# A minibinder against a Sphingobium nuclease

The target was a nuclease from Sphingobium.

Target sequence: MILAFFISIYQPPTICTAIDGDTLRCSEIGRVRLLGIDAPEMAGHCRKGRVCAPGDPEKSKAQLARLIAPGVVISPVTRDRYGRTVAQVYVGGKNVACEMLRNGLAVYKPAWDNGGRLVADCR

Starting binder: QEEEGGGELSEEERKLMRKLEAQMRKVLENRKSRKDADGNTIYYVLDENGNEYPPMPEQWVAEMEAYLAAA

Co-folded model of the target and the binder:
């Protein structure tokens, strides 16, 4: 006997921790970088001559950690040249990178936003 | 009848969106182009040190333009 139910799309949350304001470490996936944003660098990590995101890196990390604490849904977009997953990341249907931008804790990098996918999502 | 007018942006969200869209327009206006090894056109911008950001395939440029035209 086959019971045909309406299949709803359910994505169980993934447990992640914040490494800094734009990078997570997630169970089974490893490192995940938020699409299209750049967060302030932890002490000593902004190379000379580079324009690094302004702000307090500890505040950005702490806010990201708070946002992702319930567990996240990860939607991979691409990999960077270092092999890290670059993704859209959601909590409760809300895009985490958009929240970092709304709070002024990261800056938008259009050249990193694969066809405008982040900005379209923040809308 | 469960549909609300959900997704209405606050004034602060509209301001953010205008800022992000302006930054996207600037990248498109300042983009450079080159041919890859297969002869395809790739778009790119330079960082503050004169290095290329990751290249933007023609499809990404078209998608950004389509987004901005509808915004």
């Amino acid at each position: 006997m086959i019971l045909a139910f309406f299949i709803s799309i359910y994505q169980p949350p993934t447990i992640c921790t914040a490494i800094d304001g734009d990078t997570l470490r997630c169970s089974e996936i490893g490192r995940v970088r938020l699409l299209g944003i750049d967060a302030p660098e932890m002490a000593g990590h902004c190379r000379k001559g580079r324009v690094c995101a302004p702000g307090d890196p500890e505040k950005s990390k702490a806010q990201l950690a708070r946002l992702i604490a319930p567990g996240v849904v990860i939607s991979p977009v691409t990999r960077d040249r270092y092999g890290r997953t670059v993704a859209q990341v959601y909590v409760g249907g809300k895009n985490v990178a958009c929240e970092m931008l709304r709070n002024g804790l990261a800056v938008y990098k259009p050249a990193w936003d694969n066809g405008g996918r982040l900005v379209a999502d923040c809308r | 009848q469960e549909e609300e007018g959900g997704g209405e942006l606050s004034e602060e969200e509209r301001k953010l969106m205008r800022k992000l869209e302006a930054q996207m327009r600037k990248v498109l206006e300042n983009r450079k182009s080159r041919k890859d090894a297969d002869g395809n056109t790739i778009y790119y911008v330079l960082d503050e040190n004169g290095n290329e950001y990751p290249p933007m395939p023609e499809q990404w440029v078209a998608e950004m333009e389509a987004y901005l035209a509808a915004a």

All structures and binding outcomes here were predicted by computation, not measured.

## Along the target's C-terminal stretch

With W60Q in place, the binder was predicted to bind far worse than the starting sequence, which remained the working design. Trp60, on the binder's helix 2, had rested against target Asn114 and Gly115. The variant could not be placed reliably on the target, so no new contacts were available to explain the drop.

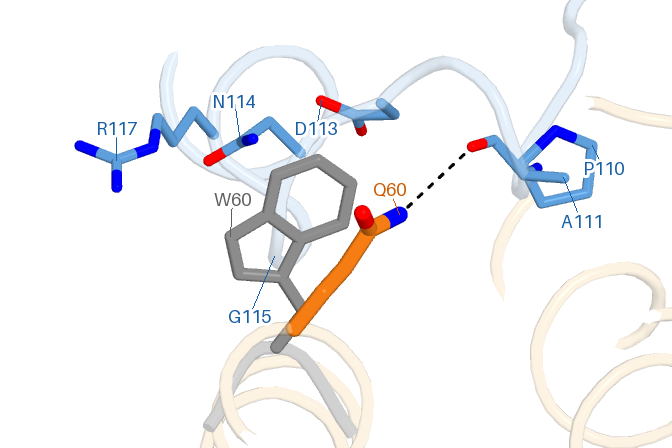
W60Q near target Asn114, Gly115 and Arg117, with the old side chain gray, the new one orange and target residues blue. Each close-up shows one of several predicted models, with close polar atoms joined by dashes; the text counts only contacts that most of the models share.

The P54G variant's predicted affinity was lower than that of the working design. Binder Pro54, in a loop, had only grazed target Ala111 and Trp112, yet with glycine there the complex became uncertain. Proline restricts the backbone and glycine frees it, so added flexibility may have been the cost.

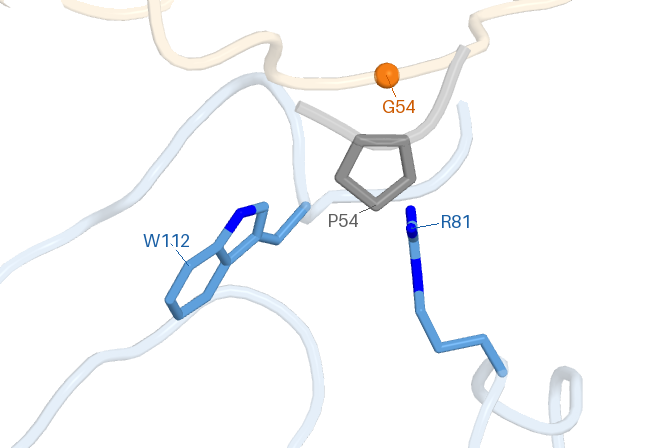
P54G laid onto the earlier design's pose, with target Arg81 and Trp112.

The E21I variant was expected to bind far less avidly than the working design. Glu21, on the binder's helix 1, had formed a salt bridge with target Arg123. Isoleucine has no charge to offer arginine, which plausibly explained why no dependable binding position emerged.

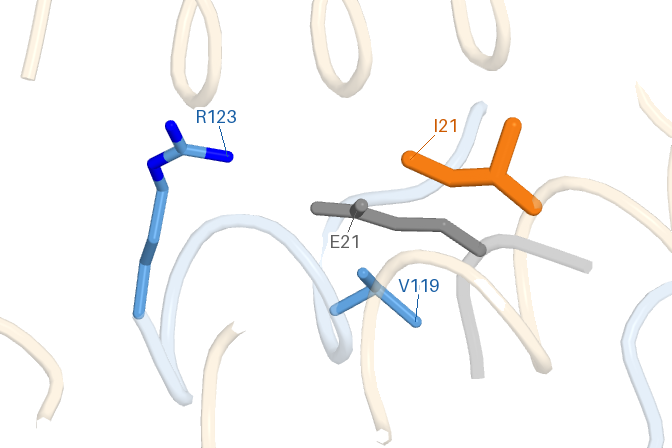
E21I overlaid on the earlier pose, beside target Val119 and Arg123.

For A71Q, predicted binding was about flat. The binder's last residue had made no lasting contact as alanine, while glutamine lay against target Arg123 and hydrogen-bonded to it. Binder Tyr53 also reached target Lys109. These additions brought no clear benefit, and the edit was not kept.

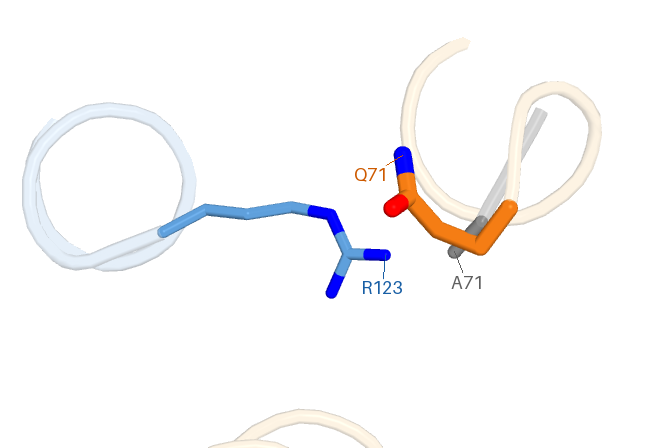
A71Q with target Arg123.

W60Y against the working design gave a large predicted binding advantage to the working design. Tyrosine kept an aromatic ring where the binder's tryptophan had met target Asn114 and Gly115, but the variant had no trustworthy placement. An aromatic side chain alone was apparently insufficient.

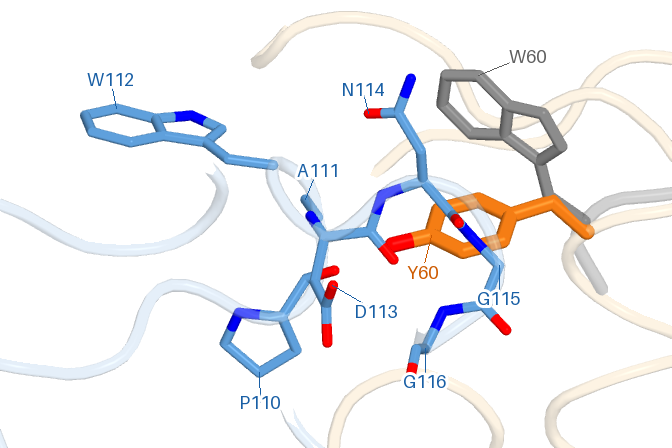
W60Y laid onto the earlier pose, along target Pro110 through Gly116.

The W60R variant showed much poorer predicted binding. The fit of binder Trp60 against target Asn114 and Gly115 again gave way to an uncertain complex. A positive charge near target Arg117 could have been unfavorable, though no reliable structure supported that inference.

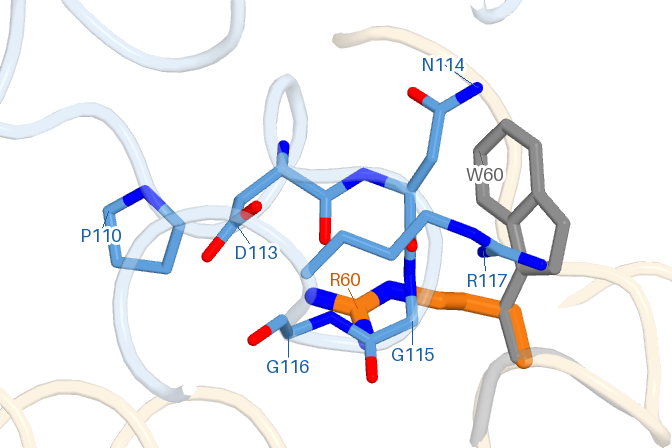
W60R overlaid on the earlier pose, near target Asn114, Gly115 and Arg117.

With E21Q in place, the binder was modelled as binding worse, and its position on the target was unresolved. Glutamine has nearly the shape of glutamate but cannot form its salt bridge with target Arg123. Taken with E21I, this suggested that the negative charge mattered in the starting binder.

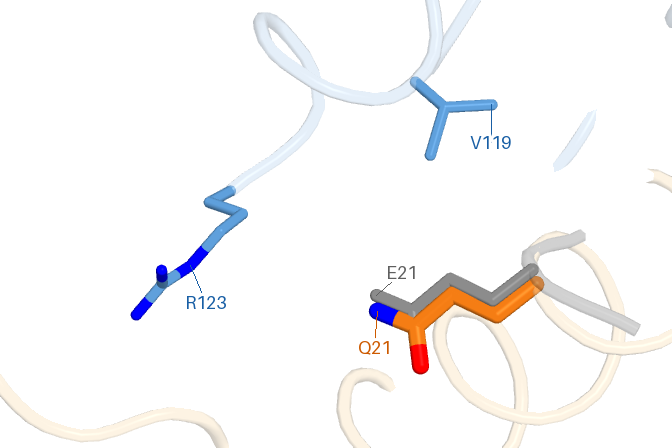
E21Q with target Val119 and Arg123.

## Strand 3 and the surrounding loops and helices

For the variant combining M17Y, N49H, P54M and W60T, computed affinity was far lower than the working design's. Binder Met17, on helix 1, had nestled against target Val119, Cys122 and Arg123, and binder Trp60 against target Asn114 and Gly115. In the binder's loops, Asn49 had only brushed target Gly49 and Arg50, as Pro54 had target Ala111 and Trp112. No convincing complex formed, and the loss could not be assigned to any one edit.

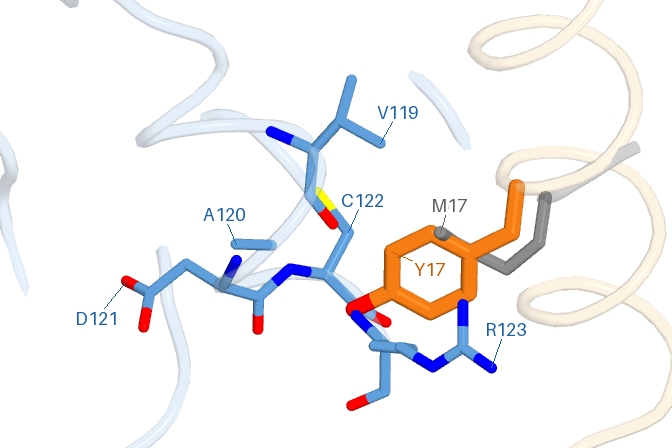
M17Y from the combined variant, laid onto the earlier pose beside target Val119, Cys122 and Arg123.

The Y53M variant was predicted to bind much less avidly than the working design, still the starting sequence. Tyr53, on the binder's strand 3, had leaned on target Ala111 and Trp112. Methionine left the binding arrangement uncertain, perhaps because it removed the ring's packing without offering a polar interaction in exchange.

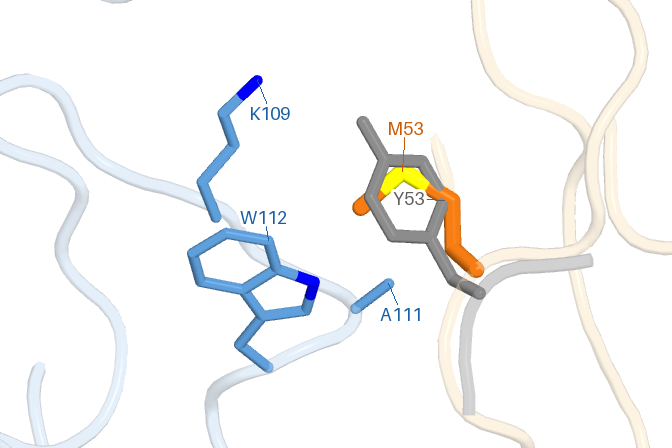
Y53M overlaid on the earlier pose, with target Lys109, Ala111 and Trp112.

## The face of helix 1

The call for L20M was that predicted binding rose sharply. Binder Leu20 had sat against target Leu101, Tyr108 and Val119. Methionine held those contacts and extended to target Cys122, so its longer, unbranched chain probably filled this hydrophobic patch better. Elsewhere, binder Glu13 gained packing against target Arg102, and binder Gln23 against target Pro110. This variant became the working design.

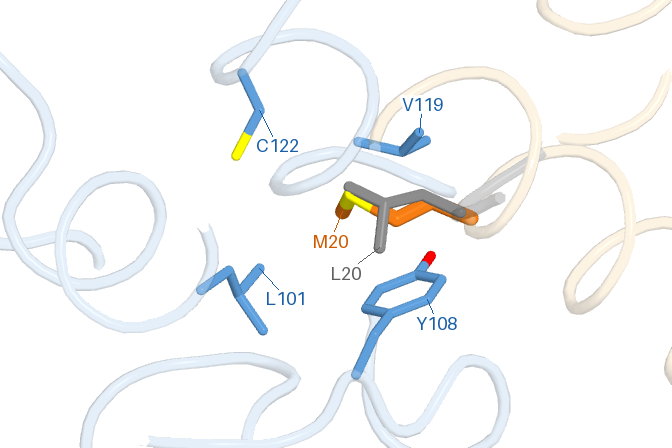
L20M among target Leu101, Tyr108, Val119 and Cys122.

Between Q23N and the new working design, predicted binding strongly favored the working design. Binder Gln23 had lain across target Tyr108 and Pro110, whereas the variant could not be positioned with confidence. Asparagine keeps the amide but is one carbon shorter, which suggested that reach mattered.

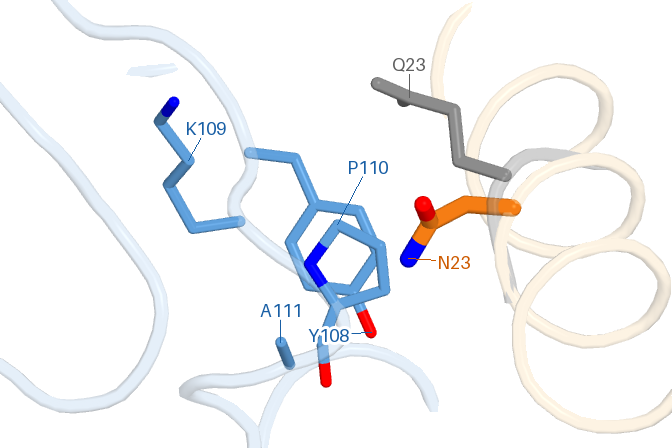
Q23N laid onto the earlier pose, beside target Tyr108 through Ala111.

The M24I variant showed poorer computed binding. Binder Met24 had touched target Val119. Isoleucine kept that contact and added target Tyr108, while binder Gln23 gained a hydrogen bond to the backbone of that tyrosine. The contacts did not explain the decline, although a side chain branched close to the backbone can sit less comfortably in a helix.

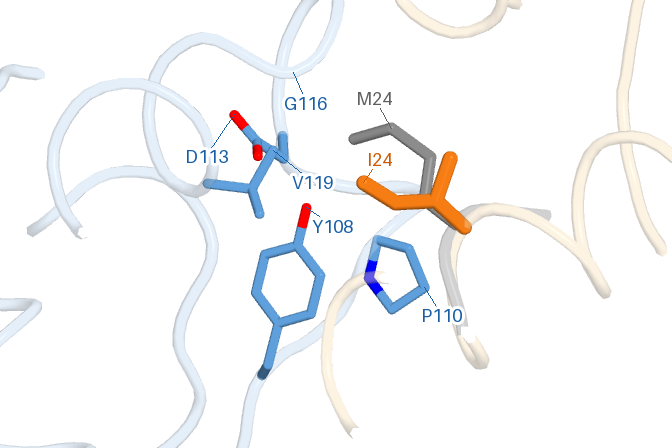
M24I with target Tyr108, Pro110 and Val119.

## Across both helices and strand 3

With E63D in place, the binder was expected to bind far worse. Glu63, on the binder's helix 2, had rested on target Gly115 and formed a salt bridge with target Arg117. Aspartate kept only the glycine contact, presumably being too short for the bridge. New packing of binder Met20 on target Leu118 and binder Met56 on target Ala111 did not compensate, nor did a hydrogen bond from binder Tyr53 to target Lys109.

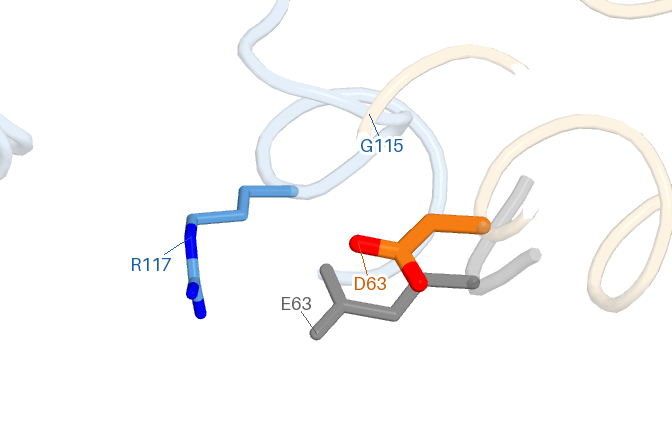
E63D with target Gly115 and Arg117.

The Q23M variant's modelled affinity was much lower than the working design's. Methionine met target Tyr108 and Pro110 as glutamine had, and binder Asn51 gained a hydrogen bond to the backbone of target Gly49, so the contacts left the loss unexplained. Together with Q23N, the result hinted that this position needed both glutamine's length and its polar tip.

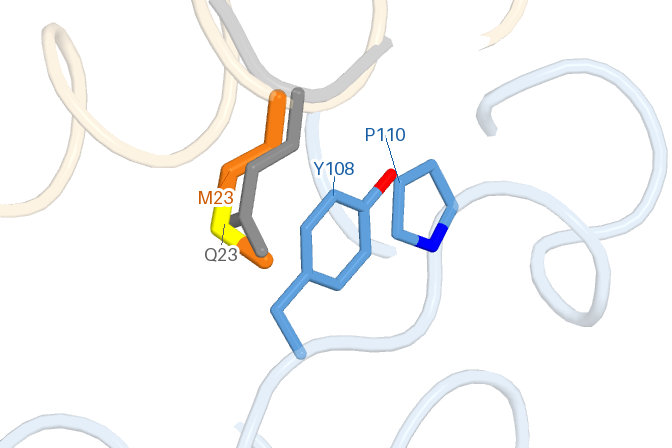
Q23M with target Tyr108 and Pro110.

The W60D variant was predicted to bind more avidly than the working design. Aspartate preserved the contacts with target Asn114 and Gly115 and added a salt bridge to target Arg117, the likely source of the gain. A large ring was therefore dispensable here. The earlier edits at this position had been made without L20M, so they were not directly comparable. W60D joined L20M in the working design.

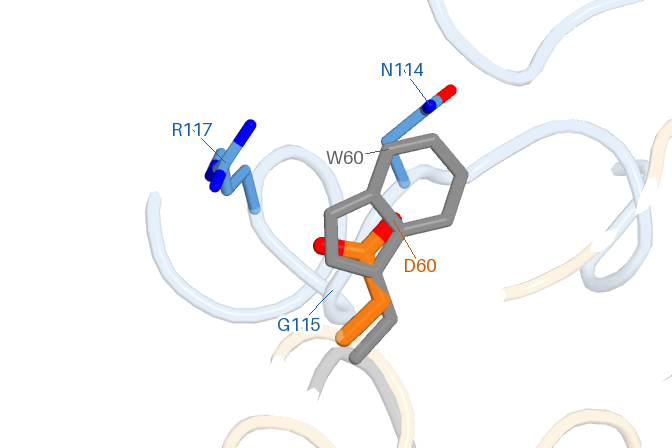
W60D with target Asn114, Gly115 and Arg117.

For L16F, Y53E, P54G and D60Q together, predicted binding was up, and all four edits were kept. On the binder's helix 1, Phe16 retained leucine's contacts with target Leu101 and Arg102 and also reached target Cys122. Binder Glu53 traded tyrosine's packing on target Ala111 and Trp112 for a salt bridge with target Lys109. Binder Pro54 had by then settled against target Trp112, whereas glycine only skimmed it and target Ala111. Binder Gln60 stayed against target Asn114 and Gly115 but lost the bridge to target Arg117.

Elsewhere, binder Asp47 and Asn49 met target Val51, and binder Asn51 hydrogen-bonded to the backbone of target Gly49. Binder Glu13 lost its packing and salt bridge with target Arg102, and binder Gln23 left target Pro110. No single edit could take the credit. Glycine at binder position 54 and glutamine at 60 had each hurt the starting sequence, so either their effects depended on context or the other edits outweighed them.

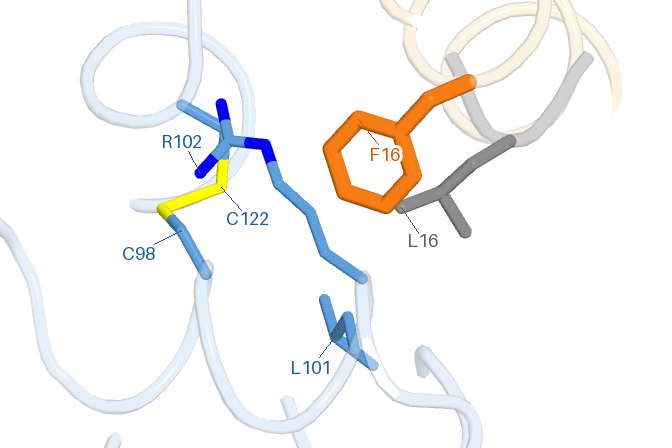
L16F from the combined variant, with target Cys98, Leu101, Arg102 and Cys122.

## The whole interface

The best design carried L16F, L20M, Y53E, P54G and W60Q relative to the start. It was predicted to bind far better than the starting binder, and its interface was modelled with confidence.

Final binder: QEEEGGGELSEEERKFMRKMEAQMRKVLENRKSRKDADGNTIYYVLDENGNEEGPMPEQQVAEMEAYLAAA

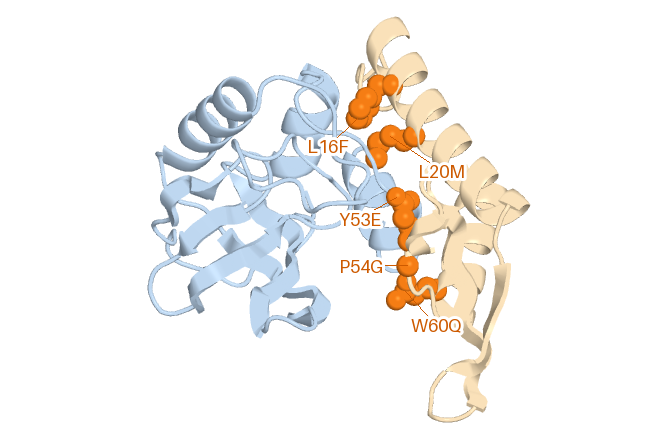
The final complex, with the target pale blue, the binder pale orange and the side chains that differ from the start as orange spheres.

The predictions favored a hydrophobic face on the binder's helix 1, with Phe16, Met17, Met20 and Met24 together covering target Leu101, Tyr108, Val119 and Cys122. Methionine at binder position 20 gave the largest isolated gain, methionine outperformed isoleucine at 24, and glutamine was preferred at 23. On the binder's helix 2, Met64 lay against target Gly115, and Tyr67 against target Val119, Ala120 and Arg123, though neither was varied.

Around that face, the predictions favored acidic side chains able to reach the target's basic residues, most clearly binder Glu63 with target Arg117. Aspartate at binder position 60 could pair with the same arginine, although glutamine served in the final combination. Binder Glu53 paired with target Lys109 but was never tested alone. Binder Glu21 seemed worth keeping, though its bridge to target Arg123 was absent from the final interface.

The predictions disfavored shortening binder residues 23 or 63, removing the charge at 21, and placing methionine at 23 or 53. In the starting sequence they also disfavored glutamine, tyrosine or arginine at 60 and glycine at 54, positions best judged together with the rest of the binder.